Engineer: How does a small helical binder grip a site rich in aromatic rings and methionines, with charged side chains among them? The target is a polyketide cyclase / dehydrase and lipid transport protein from Actinomycetes.

Target sequence: MSHFEITRMTEIDAPLDRVHALVNTLREWERWSPWQDADPDMRQDYSGPASGEGATMHWAGNAKAGEGIMRIVSSAPHLIQVGLTFLKPFKAENTVAFTLEPLGAGEGAGANGDGTRVMWTMTGEQTWFERLMFRVMSMERRLAADFDKGLARLKAEAEAG

Starting binder: DDDEDEAFRAALRALVRAARRELRRGGDPEEVRRVFERDLEQLLFMYKMFKNDDPSLAALAAQ

Structure prediction before any mutation:
Amino acid sequence: MSHFEITRMTEIDAPLDRVHALVNTLREWERWSPWQDADPDMRQDYSGPASGEGATMHWAGNAKAGEGIMRIVSSAPHLIQVGLTFLKPFKAENTVAFTLEPLGAGEGAGANGDGTRVMWTMTGEQTWFERLMFRVMSMERRLAADFDKGLARLKAEAEAG
Amino acid sequence: DDDEDEAFRAALRALVRAARRELRRGGDPEEVRRVFERDLEQLLFMYKMFKNDDPSLAALAAQ
Repeated sequence: MSHFEITRMTEIDAPLDRVHALVNTLREWERWSPWQDADPDMRQDYSGPASGEGATMHWAGNAKAGEGIMRIVSSAPHLIQVGLTFLKPFKAENTVAFTLEPLGAGEGAGANGDGTRVMWTMTGEQTWFERLMFRVMSMERRLAADFDKGLARLKAEAEAG
Repeated sequence: DDDEDEAFRAALRALVRAARRELRRGGDPEEVRRVFERDLEQLLFMYKMFKNDDPSLAALAAQ
């Protein structure tokens, strides 16, 4: 098994608490997550707390969306960790982390002083063949594009509020 | 297109080569077949996704 890691970043002109709330509340992901594009009619069942650690969502959709479970496993002011358990089409486990940092701390806070840098990191483990497929099928580039789409939507949602 | 077909063929050749290598090493034929079939199923699924549409994040995160 080998470890993979993909990180994308955006800078949002909105307070950290606003950005945090959009990530920390799984029902809010429906407003910005790129997963909605895969199956706009997919079933999404929420359980546990409305937000924060223990919040859980089970999705089941078409062949493109698949089936899985998303759970916030740790929630802190600057770091939210989400466990992803994929059940269909194939079983997989991934960890997602959102790192939130104030923008411009110690810089001219006259750039509104309310900015937030968001880093979206996904990690997981791969067999040798999965790593080969990942490389030869350009999967990292495709995942990065989806992450960038999700981050752009998160930015738009946060800045509208 | 041709690059995706080439990547598919290369991955398939690598998978076949690995299965044959395990059999030459005295690996259990039933286990070698099971692993080969699992990996082949994953490869075919990914190839189908490339030919139809851009894959979603959930589909890309599948093994």

Analyst: It has to bury greasy surface without stranding a charge. Every structure and effect on binding here comes from computation, and none is measured.

Engineer: What does A61M do in the binder's third helix?

Analyst: Predicted affinity is essentially unchanged, so the starting design remains the parent sequence. Neither has a reliable pose from which to read contacts.

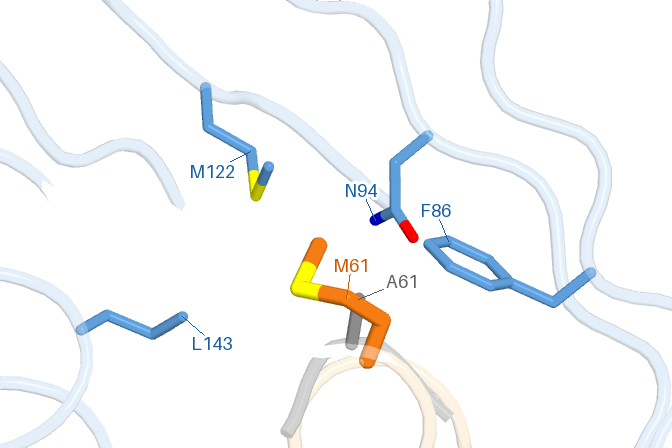
A61M near target Phe86, Asn94, Met122 and Leu143, with the old side chain gray, the new one orange and target residues blue. The close-ups each come from a single predicted structure, whose polar contacts are dashed; the text follows the consensus of the predictions, so the two can differ.

Engineer: And D54E, in the loop before that helix?

Analyst: It is expected to help, and joins the parent sequence. A credible pose emerges, with Glu54 forming a salt bridge to target Lys64, perhaps thanks to its longer reach.

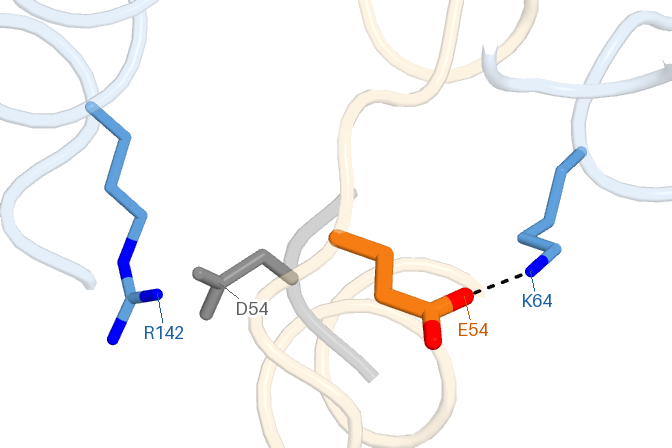
D54E with target Lys64 and Arg142.

Engineer: What about A61K?

Analyst: Predicted affinity falls, and the replacement is dropped. Ala61 lies against target Phe86 and Phe90, while the lysine design has no dependable pose. A charge probably suits those rings poorly.

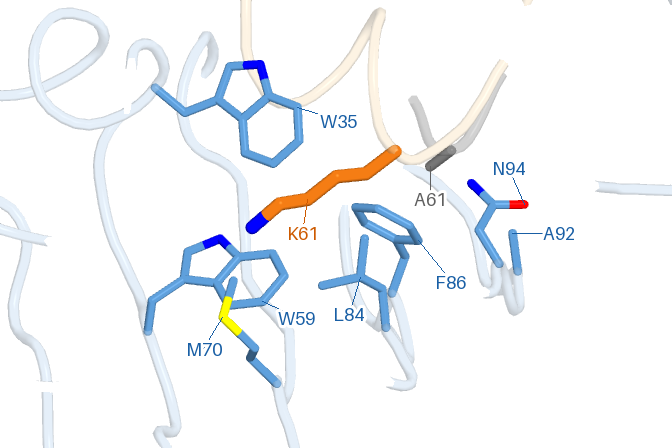
A61K overlaid on the parent pose, near target Trp35, Trp59, Phe86 and Asn94.

Engineer: Suppose A7Y in the first helix comes with L60Y in the third.

Analyst: That design is predicted to bind far more weakly. In the parent sequence, Ala7 touches target Val136, and Leu60 nestles among target Trp35, Phe86, Met122 and Leu143. The pose becomes uncertain, possibly because either tyrosine crowds its neighbours.

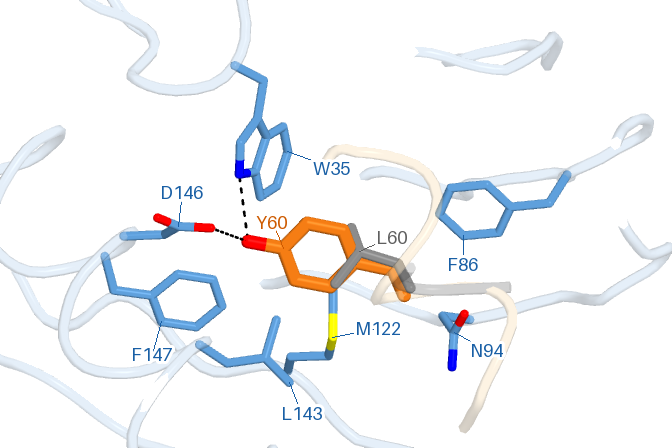
L60Y among target Trp35, Phe86, Met122 and Leu143.

Engineer: How does the loop take D53A?

Analyst: It is expected to hurt, so Asp53 stays. Alanine cannot make its salt bridge to target Arg142, which may be why the pose is no longer well defined.

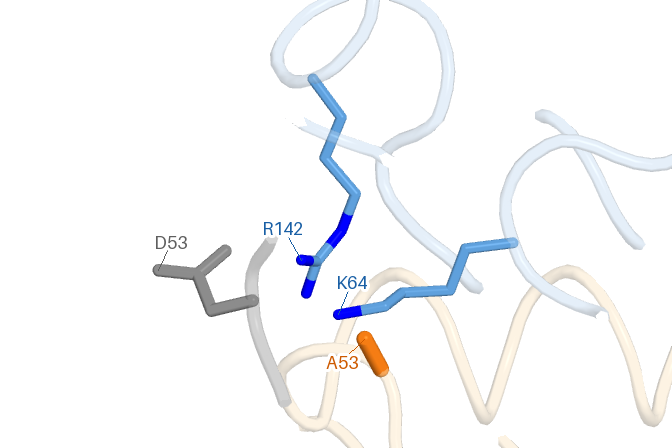
D53A overlaid on the parent pose, with target Lys64 and Arg142.

Engineer: What of F8V and E41Q, in the first and second helices?

Analyst: Predicted affinity falls. Phe8 only grazes target Met137, and Glu41 rests on target Phe90. The new design lacks a trustworthy pose, and these modest contacts don't explain why.

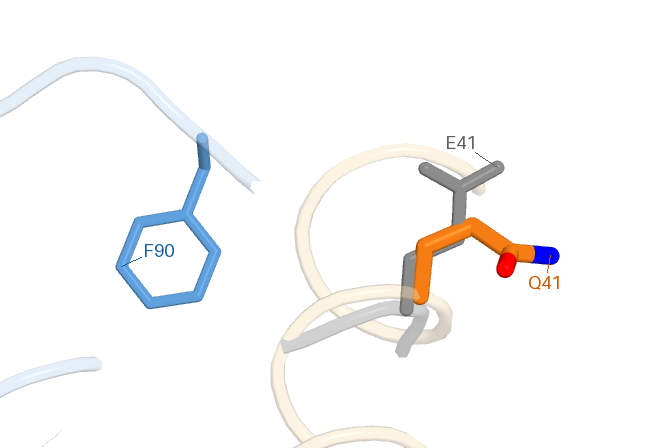
E41Q beside target Phe90.

Engineer: And A14Y with F50Y, in those same helices?

Analyst: The pair is expected to hurt badly, and is discarded. Ala14 brushes target Trp128 and Leu132, while Phe50 covers target Met137, Met139 and Arg142. With no clear pose left, either added bulk or a buried hydroxyl could be responsible.

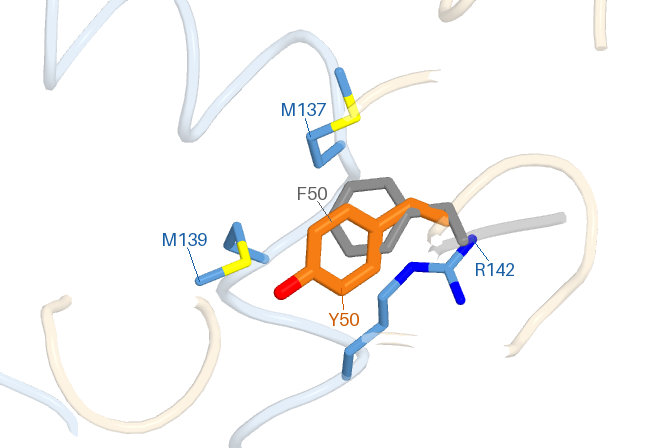
F50Y with target Met137, Met139 and Arg142.

Engineer: What if first-helix E4D accompanies P55L in the loop?

Analyst: The design is predicted to bind more weakly. Glu4 pairs with target Arg142, and Pro55 skims target Asp37, Asp146 and their neighbours. A shorter acid or a looser loop might explain why the pose becomes doubtful.

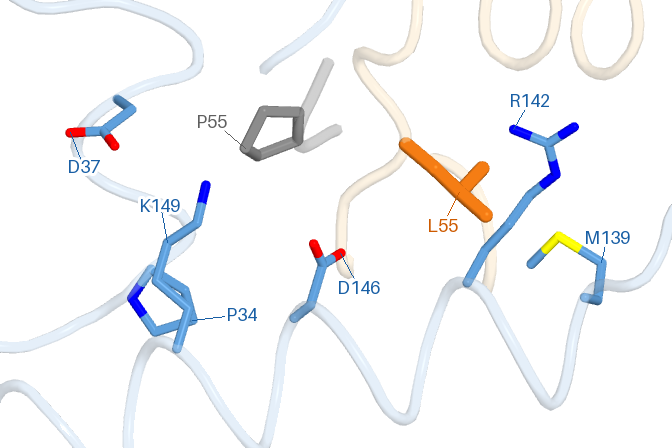
P55L overlaid on the parent pose, near target Pro34, Asp37, Arg142 and Asp146.

Engineer: What happens with Q42K in the second helix?

Analyst: Predicted affinity rises sharply, and Lys42 enters the parent sequence. Gln42 lies against target Phe90 and Met133. Lysine gives up the methionine, keeps the ring and adds a salt bridge to target Glu130. Its hydrocarbon stem and charged tip seem to suit this mixed surface.

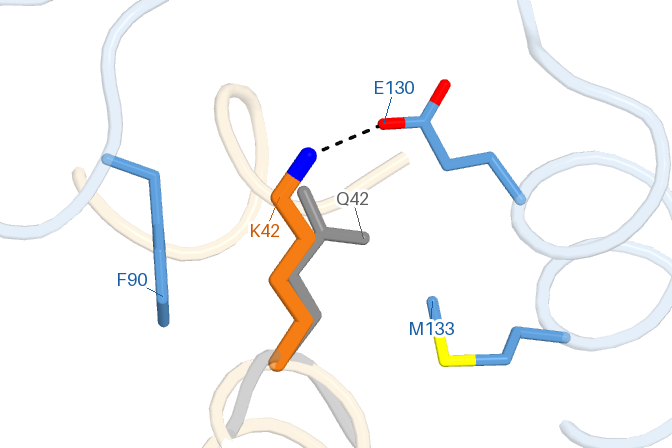
Q42K with target Phe90, Glu130 and Met133.

Engineer: How about F45W and F50Q, also on that helix?

Analyst: Together they are expected to hurt, so neither is kept. Trp45 adds target Pro89 to the existing Phe90 contact. Gln50 hydrogen-bonds to the backbone of target Met137 but loses the phenylalanine's packing on Met139 and Arg142. Lost nonpolar cover may outweigh those gains.

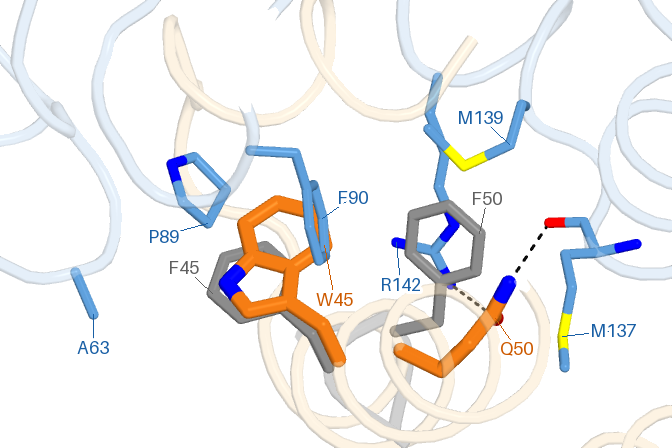
F45W and F50Q with target Pro89, Phe90, Met137, Met139 and Arg142.

Engineer: And P55F in the loop with L60I in the third helix?

Analyst: This design is predicted to bind more tightly and becomes the parent sequence. Pro55 touches target Asp37, whereas Phe55 reaches Trp35, Ala38 and Asp146. Ile60 keeps target Trp35, Phe86 and Leu143 and picks up Met122. Either replacement could be filling the site better.

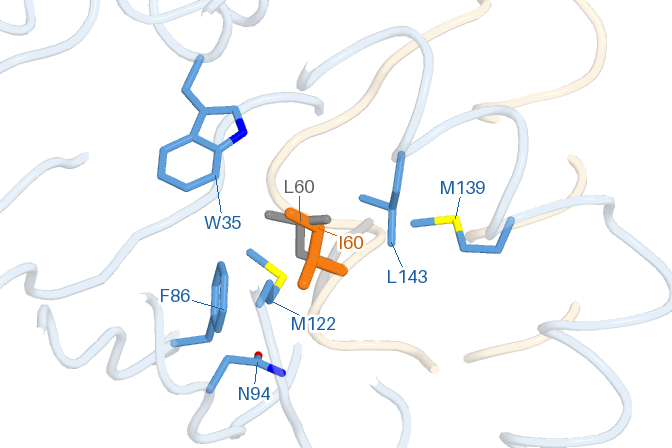
L60I among target Trp35, Phe86, Met122 and Leu143.

Engineer: What do M46A in the second helix and A58G in the third do?

Analyst: Predicted affinity falls. Met46 packs against target Met133 and Met137, but alanine hardly reaches Met133. Gly58 keeps the backbone hydrogen bond to target Lys64 and loses Pro89. Both remove nonpolar contact, a likely cost, and both are left behind.

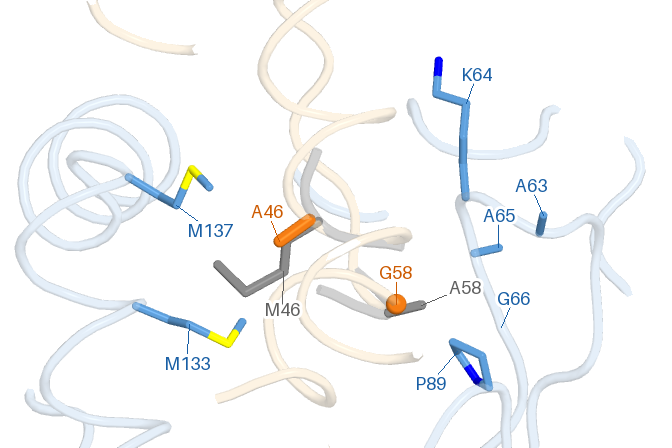
M46A and A58G with target Lys64, Pro89, Met133 and Met137.

Engineer: What about E41D with Q63M at the binder's tail?

Analyst: Predicted affinity holds steady, so the parent sequence stands. Asp41 pulls back from target Phe90. Met63 adds target Phe4 and Leu143 to the Phe134 and Met139 contacts, but binder Met46 loses its methionine partners. These shifts may cancel.

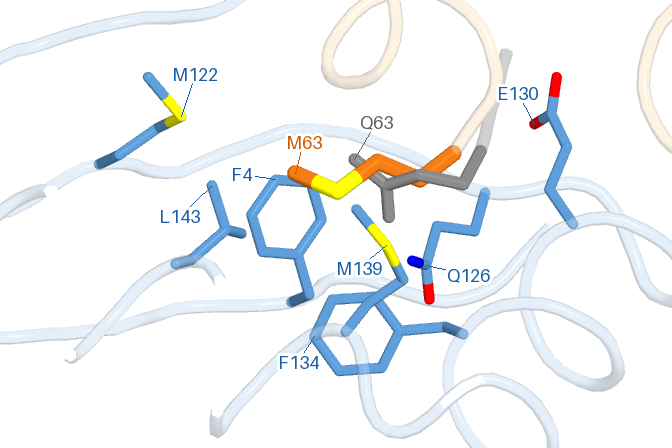
Q63M with target Phe4, Gln126, Phe134, Met139 and Leu143.

Engineer: And K42R in the second helix with L57V in the third?

Analyst: Much weaker binding is predicted. Arg42 preserves the Phe90 contact and Glu130 salt bridge on the target. Val57 retains target Trp35 but loses leucine's contacts with Trp59 and Phe86. That suggests valine is too short, though arginine may contribute.

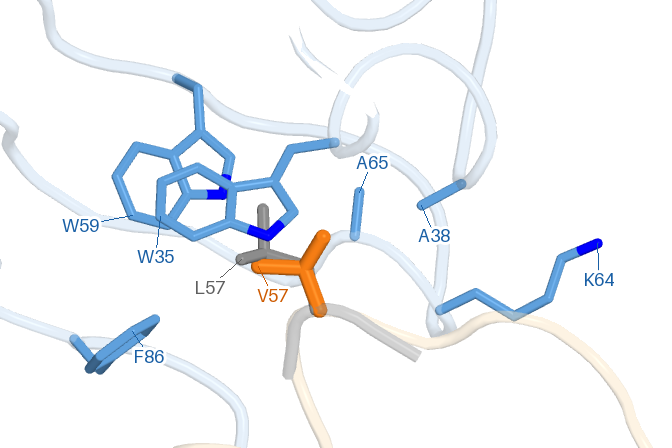
L57V with target Trp35, Trp59, Lys64 and Phe86.

Engineer: How does A62S fare, late in the third helix?

Analyst: It is expected to hurt a great deal, so Ala62 stays. Both residues touch target Phe90, although binder Met46 loses target Met133 and Met137. A hydroxyl beside the ring may be unfavorable, but the contacts don't account for so large a drop.

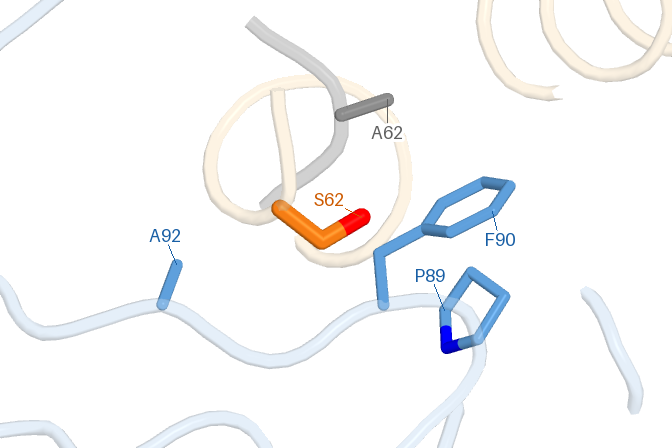
A62S near target Pro89, Phe90 and Ala92.

Engineer: What about L57I alone?

Analyst: Predicted affinity hardly moves, and Leu57 remains. Isoleucine keeps target Trp35, Trp59 and Phe86 and adds Ala65, while losing the backbone hydrogen bond to Lys64. Side-chain size seems to matter more here than branching.

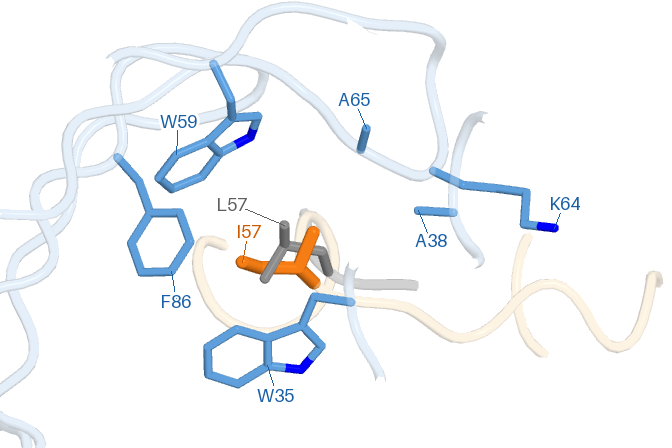
L57I with target Trp35, Trp59, Ala65 and Phe86.

Engineer: And A11L in the first helix with F50L in the second?

Analyst: Predicted affinity rises, and both pass into the parent sequence. Ala11 touches only target Phe129, while Leu11 also spans Leu132, Met133, Val136 and Met137. Leu50 retains target Met137, Met139 and Arg142. The wider coverage suggests Leu11 matters, but its effect isn't isolated.

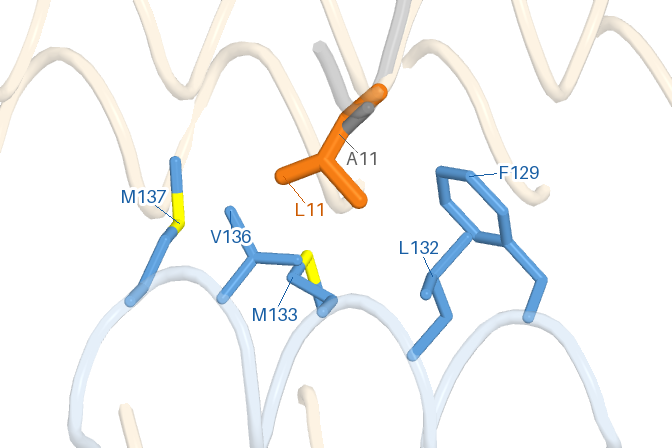
A11L against target Phe129, Leu132, Met133, Val136 and Met137.

Engineer: What does D39N do in the second helix?

Analyst: The design is predicted to bind about as well, and is not adopted. Both side chains rest on target Phe129, so the charge appears unimportant.

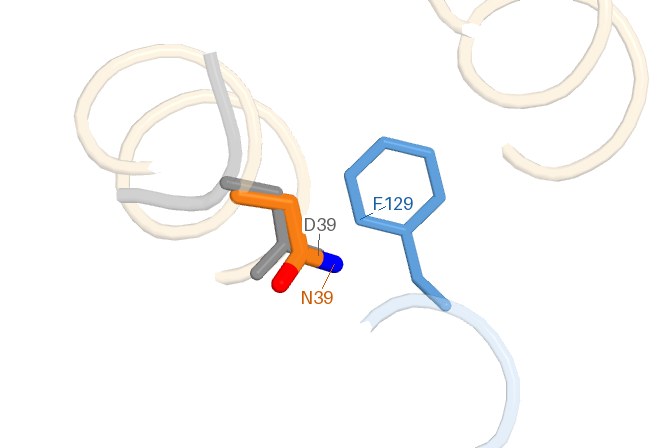
D39N beside target Phe129.

Engineer: And E41D by itself?

Analyst: It is expected to make little difference, so Glu41 stays. Either acid contacts target Phe90, which suggests the extra length is dispensable.

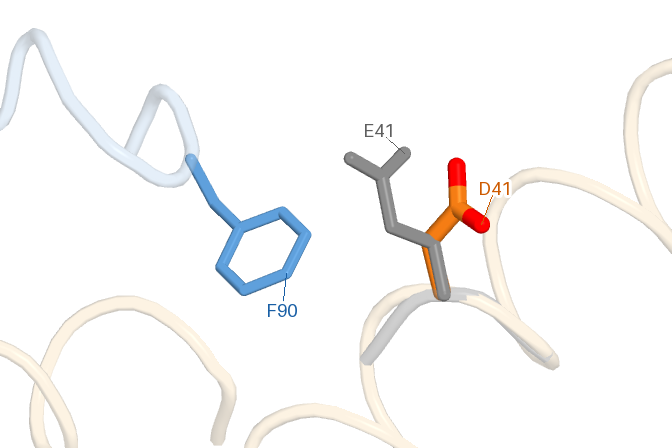
E41D beside target Phe90.

Engineer: Which design comes out best overall?

Analyst: The one carrying A11L, Q42K, F50L, D54E, P55F and L60I. It is predicted to bind far more tightly than the starting design, with a well-defined modelled interface.

Final binder: DDDEDEAFRALLRALVRAARRELRRGGDPEEVRRVFERDLEKLLFMYKMLKNDEFSLAAIAAQ

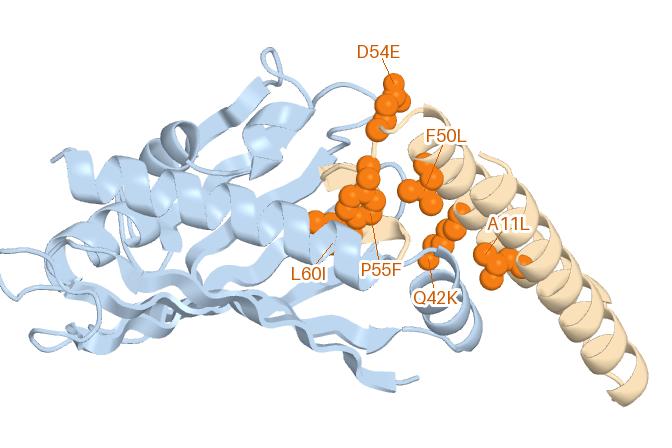
The final complex, with the target pale blue, the binder pale orange and side chains that differ from the start as orange spheres.

Engineer: So what does this target want from a binder?

Analyst: The predictions favor nonpolar packing supported by well-placed charges. Binder positions 57 and 60 suit leucine or isoleucine against target Trp35 and Phe86, and alanines at 58, 61 and 62 fit beside target Pro89 and Phe90. Binder Leu11, Met46, Leu50 and Phe55 cover the target's greasy stretch from Phe129 to Leu143.

Among charges, they favor binder Lys42 opposite target Glu130, Glu54 beside target Lys64, and keeping Asp53, although the salt bridges at 53 and 54 are absent from the final model. Binder positions 39 and 41 tolerate the conservative replacements tried alone.

They argue against lysine at binder position 61 and serine at 62. With less certainty, since these replacements come in pairs, they also discourage tyrosine at 7, 14, 50 or 60, glutamine at 50, and smaller side chains at 46, 57 and 58.